# Mutating a minibinder against dTor_3x33L

The target is dTor_3x33L.

Target sequence: GSSMGKSPTEVLLELIAEASGTTREEVKEKFLKELRKGKSPTEVLLELIAEASGTTKEEVKEKFLKELSFGKSPTEVLLELIAEASGTTKEEVKKKFWKELSL

Starting binder, the first template: SEEERIIERVAEELLKRFKTPEELERHLRAIMERRVEEAERALRRARGGSEADRAEARVKFADVRLEAKVFKRLFEAFVRKLRERAA

Here is the predicted structure of the unmutated complex.
């Protein structure tokens, strides 16, 4: 209808919520709270992924930077990290991301 | 800061993969060139395409901007660590 499609960040947050077993609203509220503190969107997304996967923020951020240095795009790495946290395949998470973005 | 420490650790790993600043710069530049080409193709598709095409272009350009910032920081840390090793 007349509503806008979801932003990439919004879809990522929804995927993170699914991986962590929390509600979309809780994850979005936490994201906005951290943004108001001055953190970048990417930094907050990585911290939320770390929380969902039970690993440290430092480990997730370090892996993110290393994968970028190997030539993967930021979006690709974020989706792979989410897949790892949720125990689903990279392909399933990527398909869902692009499908949700097109709605 | 925490971000600086993480950048430093990743730069240390890059010292295992690349011997000179020129080697690292060439590698990072190649990545950036491919990514920019991908983003430019997505933008051209979006000019006459669907909302999905426009969304894809936004994602690709956001990726380019982030990669540029990260690669600059990694390169600078790499050069600094290489200089410290020589001292």

All structures and binding changes described here are computational predictions rather than experimental observations.

## R35L and L66F

For the R35L/L66F design, the interface is predicted to bind far worse. Binder R35 hydrogen-bonds to the backbone of target G71, which a leucine side chain cannot do. F66 keeps the leucine's contacts with target T42, F64 and P74 and adds L68, while binder R17 loses its bond to the target S69 backbone. Either mutation could be responsible, and both are discarded.

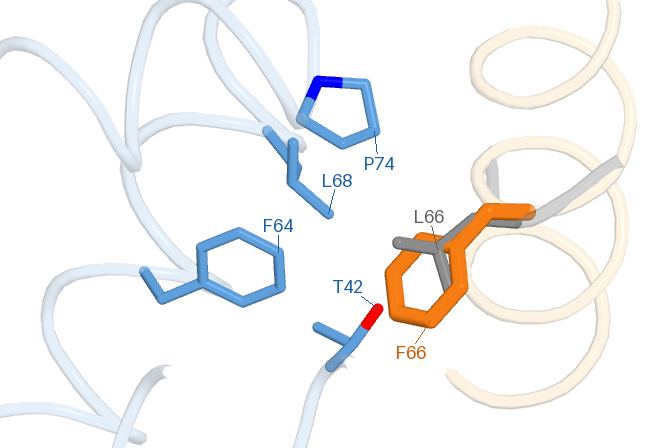
L66F beside target T42, F64, L68 and P74, with the old side chain gray, the new one orange and target residues blue. Here and below, any dashes link polar atoms that lie close in one sampled model; the text follows the consensus of the predictions, so the two can differ.

## F71L

Given F71L, the binder is expected to bind far worse. Both side chains rest against target L68 from helix 3, but binder R17 loses its hydrogen bonds to target S69. The larger ring may help seat the helices, and the template keeps it.

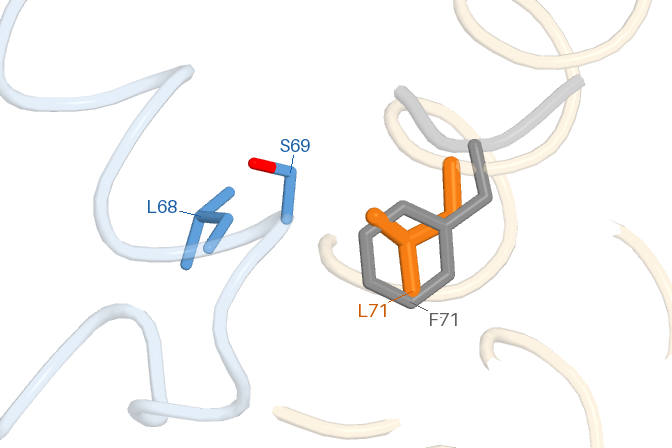
F71L with target L68 and S69.

## R9E and E13D

Calculations indicate that R9E with E13D strongly disfavors complex formation. In helix 1, R9 forms a salt bridge with target E62, and E13 grazes target K66. The design cannot be placed reliably and is dropped. Putting an acid opposite E62 plausibly turns attraction into repulsion.

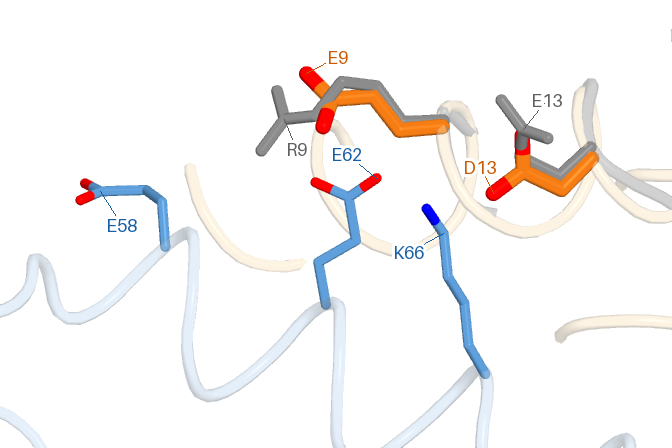
R9E and E13D laid onto the template's pose, near target E58, E62 and K66.

## L28F and A52G

The L28F/A52G design is predicted to be affinity-enhancing. In helix 2, L28 has no lasting target contact, whereas F28 reaches target S69. In helix 3, glycine gives up most of alanine's contact with target S102. The added ring contact may explain the gain, though neither mutation is tested alone. This design becomes the template.

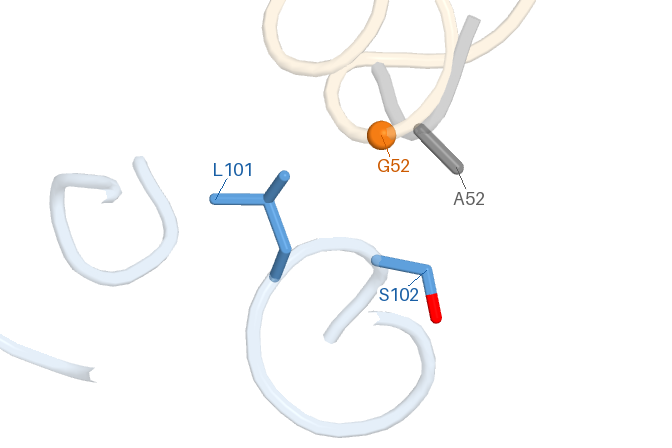
A52G with target L101 and S102.

## R58E and F71L

What R58E and F71L do to predicted binding is weaken it. Binder position 58 makes no steady contact with either side chain. L71 now only brushes target L68, and binder R17 again releases target S69. This echoes F71L alone, so the missing ring is the likelier cause. The template stands.

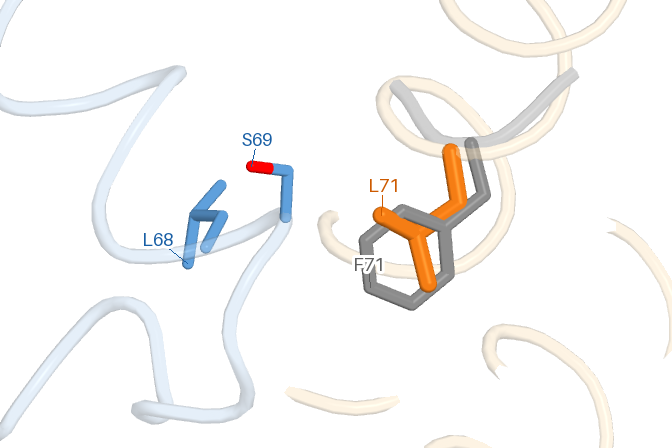
F71L with target L68 and S69.

## I6H and I31H

For I6H with I31H, the modelled interface is far weaker. Binder I6 lies against target E58, K61 and E62, and I31 against target G71. The histidine design has no dependable placement and is set aside. Polar rings may suit these spots poorly, since even charged target residues offer nonpolar stems for packing.

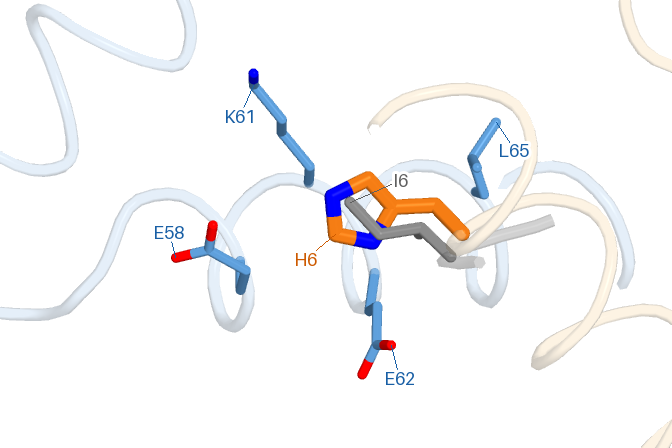
I6H among target E58, K61, E62 and L65.

## F28W and E56D

With F28W and E56D, the binder is expected to bind much less well. W28 retains contact with target S69 and adds a hydrogen bond to its backbone, while D56, like the glutamate, touches target W98. Binder E13 slips off target K66, but the contacts hardly explain so large a drop. Neither mutation is kept.

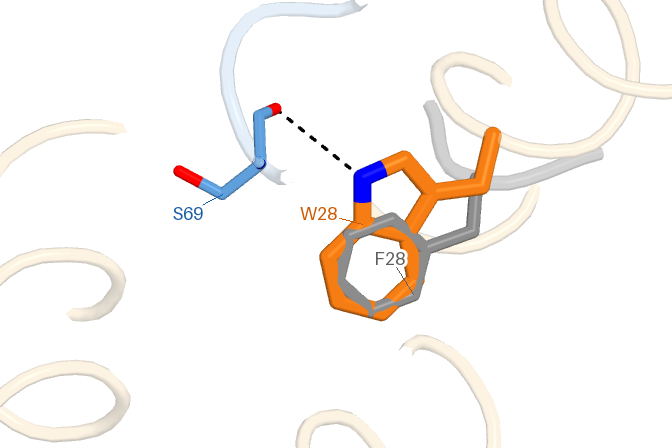
F28W beside target S69.

## R9H and L66I

Calculations indicate that R9H with L66I strongly disfavors the complex. The template's R9 pairs with target E62, and its L66 nestles against target T42, F64 and P74. No trustworthy arrangement emerges, and the design is dropped. Short, mostly neutral histidine is probably a poor partner for E62, and isoleucine's branching may also hurt.

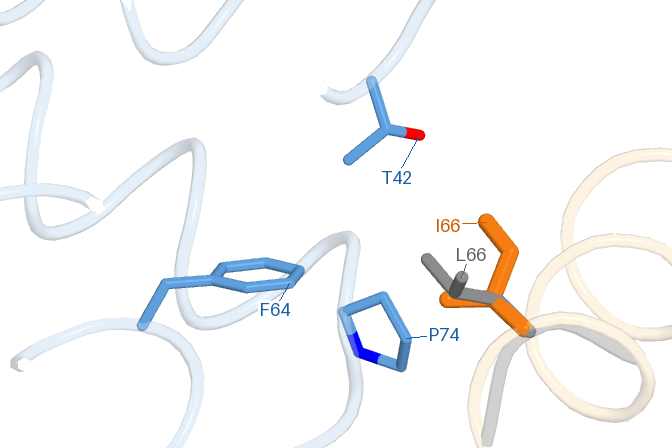
L66I laid onto the template's pose, with target T42, F64 and P74.

## E2Q and E67W

The E2Q/E67W design is predicted to be sharply affinity-lowering. Q2 removes a like-charge approach to target E58 but loses most of that contact. Binder E67 touches only target P74, whereas W67 spreads across the neighboring loop and hydrogen-bonds to the backbone of target L68 and K72. Binder R17 loses target S69, suggesting that the bulky ring displaces existing interactions. The template is unchanged.

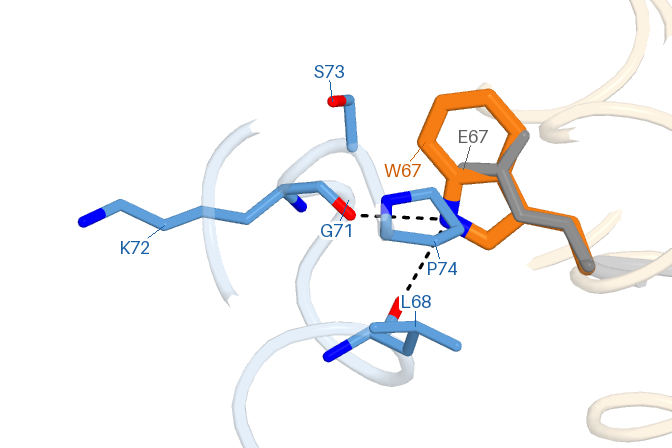
E67W with target L68, G71, K72, S73 and P74.

## E56D and L74A

E56D and L74A together greatly weaken predicted binding. D56 still meets target W98, and binder position 74 has no steady contact before or after. Binder R17 nevertheless loses its bonds to target S69. Removing the leucine might loosen the binder's own core, but E56D is not excluded, and both are discarded.

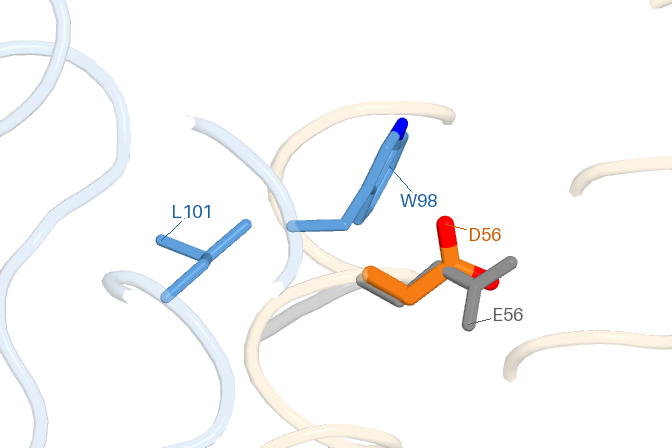
E56D near target W98 and L101.

## E13A and I31M

For E13A with I31M, the interface is computed to bind far worse. Alanine gives up most of the glutamate's contact with target K66. M31 keeps target G71 and extends to S69, which binder R17 no longer bonds. The longer methionine may crowd this site, though the mutations are not separated. Neither carries forward.

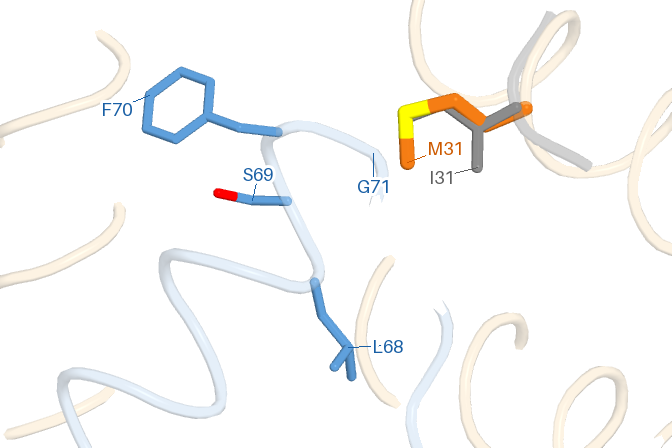
I31M with target L68, S69, F70 and G71.

## E3S and E8D

Given E3S and E8D, the binder is predicted to bind better. Neither helix 1 position holds a steady target contact before or after, and binder E13 loosens from target K66, so contacts do not explain the gain. E3 lies near target E43 in the starting design, so removing its charge may ease repulsion. This design becomes the template.

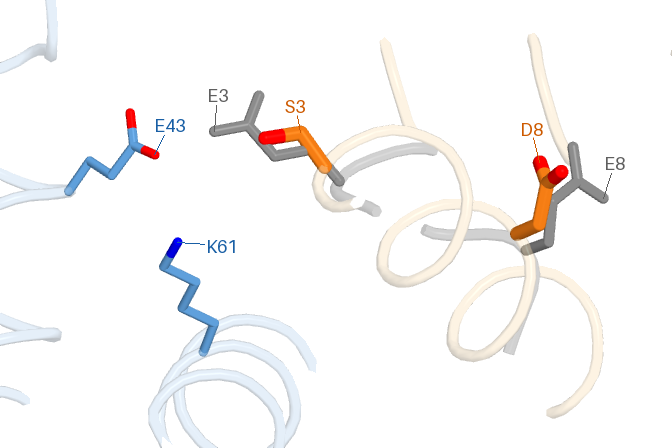
E3S and E8D with target E43 and K61.

## R17V

Calculations indicate that R17V disfavors complex formation. Binder R17 hydrogen-bonds to target S69, including its backbone, and leans on target F70. Valine preserves only the F70 contact, so the bonds appear useful and arginine stays. The decline is moderate, suggesting that their loss alone does not explain the steeper drops elsewhere.

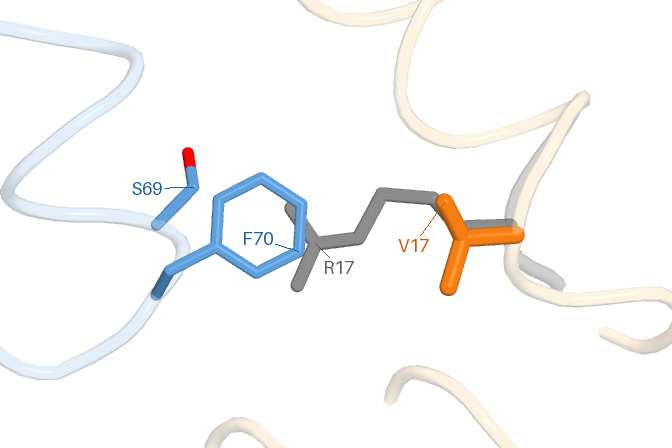
R17V with target S69 and F70.

## E13R

E13R is predicted to be strongly affinity-lowering. Where glutamate only skims target K66, arginine gains a salt bridge with target E62 but brings positive charge close to K66. Binder V10 loses target K66, and binder R17 loses target S69. Repulsion and rearrangement seem to outweigh the new bridge, and E13 stays.

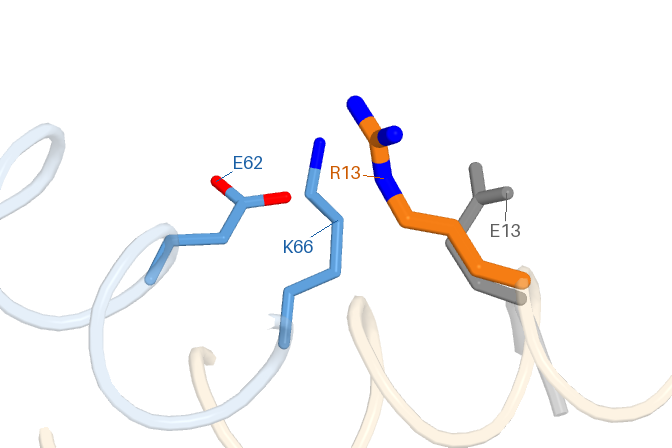
E13R with target E62 and K66.

## V59F and E67L

V59F and E67L weaken predicted binding greatly. In helix 3, V59 sits among target P8, T75 and W98, and E67 touches target P74. The design finds no reliable position and is dropped. Phenylalanine may overfill the valine's site, though E67L could also contribute.

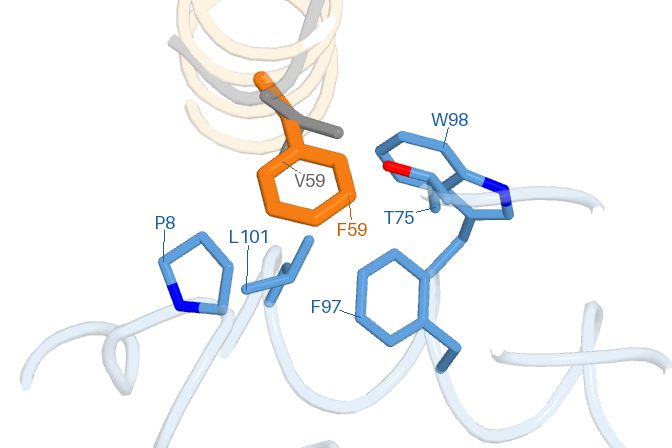
V59F among target P8, T75, F97, W98 and L101.

## F28W

For F28W alone, the modelled interface binds far worse. Tryptophan again adds a hydrogen bond to the target S69 backbone, and this time binder R17 loses its own bonds there. Both tryptophan designs fare poorly, with or without those R17 bonds, so the ring may simply be too large. F28 remains.

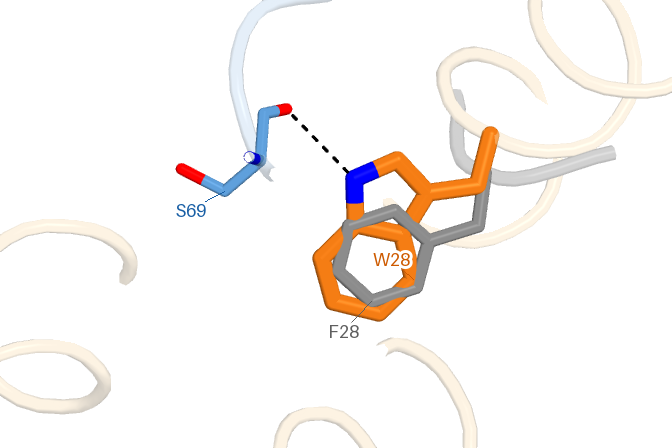
F28W beside target S69.

## L14Y

With L14Y, the binder is expected to bind far worse. L14, in helix 1, only grazes target S69, and the tyrosine design cannot be positioned with confidence. There may be too little room for a large polar ring, and the template keeps leucine.

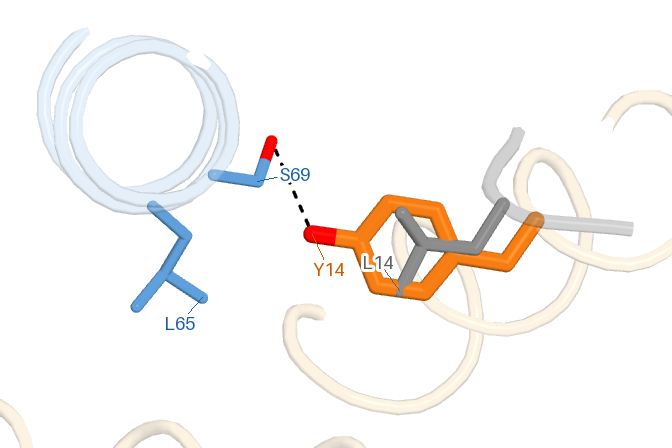
L14Y near target L65 and S69.

## E51K

Calculations indicate that E51K favors complex formation. Binder E51, in helix 3, makes only glancing contact with target S3, M4 and G5. Lysine instead lies against target L103, the last residue of the chain, and hydrogen-bonds to its backbone. A long, positive side chain plausibly suits this terminus. The design becomes the template.

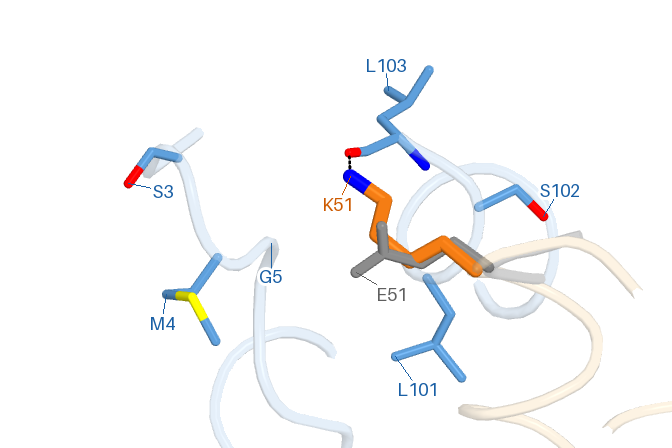
E51K with target S3, M4, G5, L101, S102 and L103.

## I6A and I31T

The I6A/I31T design is predicted to be strongly affinity-lowering. A6 keeps target K61 and E62 but loses E58, T31 scarcely reaches target G71, and binder F28 leaves target S69. A new hydrogen bond from binder S3 to target K61 does not compensate. The smaller side chains probably sacrifice useful packing, and both are discarded.

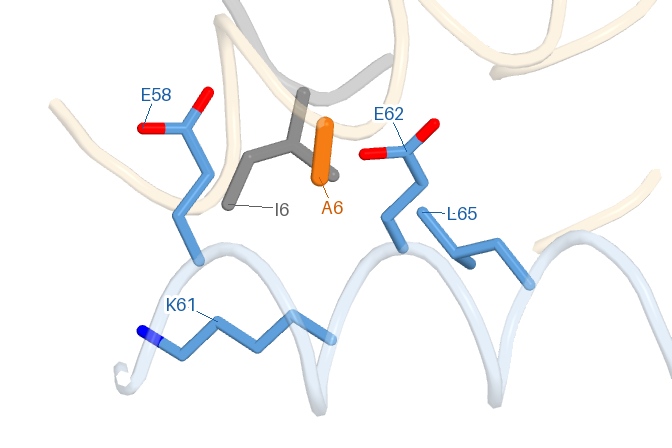
I6A with target E58, K61, E62 and L65.

## The final design

The best design carries E3S, E8D, L28F, E51K and A52G, and is predicted to bind far better than the start, with a confidently modelled interface.

Final sequence: SESERIIDRVAEELLKRFKTPEELERHFRAIMERRVEEAERALRRARGGSKGDRAEARVKFADVRLEAKVFKRLFEAFVRKLRERAA

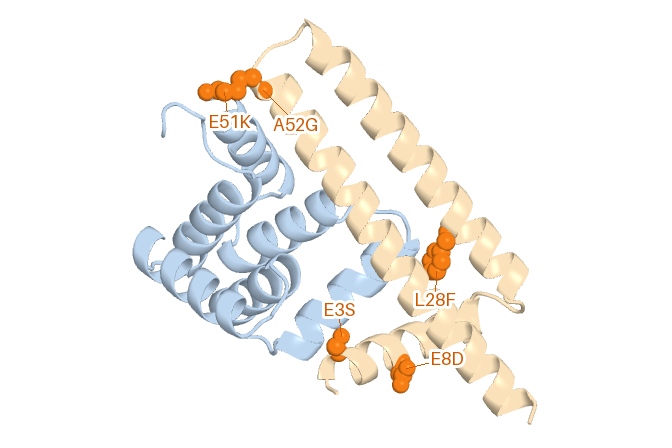
The final complex, with the target pale blue, the binder pale orange and side chains that differ from the start as orange spheres.

## What the target wants

Along target E58 to K66, the predictions favor aliphatic packing from binder I6, I7 and V10, with positive R9 opposite target E62. Around target S69 and G71, they favor hydrogen bonds from binder R17, H27, R34 and R35, supported by phenylalanine at 28 and isoleucine at 31.

On helix 3, the favored design sets compact V59 against target W98, L66 against target P74, and V70 and aromatic F71 against target L68. Binder D63 hydrogen-bonds to target T75, and K51 to the backbone of target L103. Some of these, including D63, are never mutated, so their importance is inferred from contacts alone.

The predictions argue against tryptophan at binder position 28, tyrosine at 14, arginine at 13, valine at 17 and leucine at 71. Paired mutations also caution, less directly, against removing the charge at 9, replacing the isoleucines at 6 and 31, or adding bulk at 59, 66 and 67. A new hydrogen bond or salt bridge is favored here only when the existing interface survives it.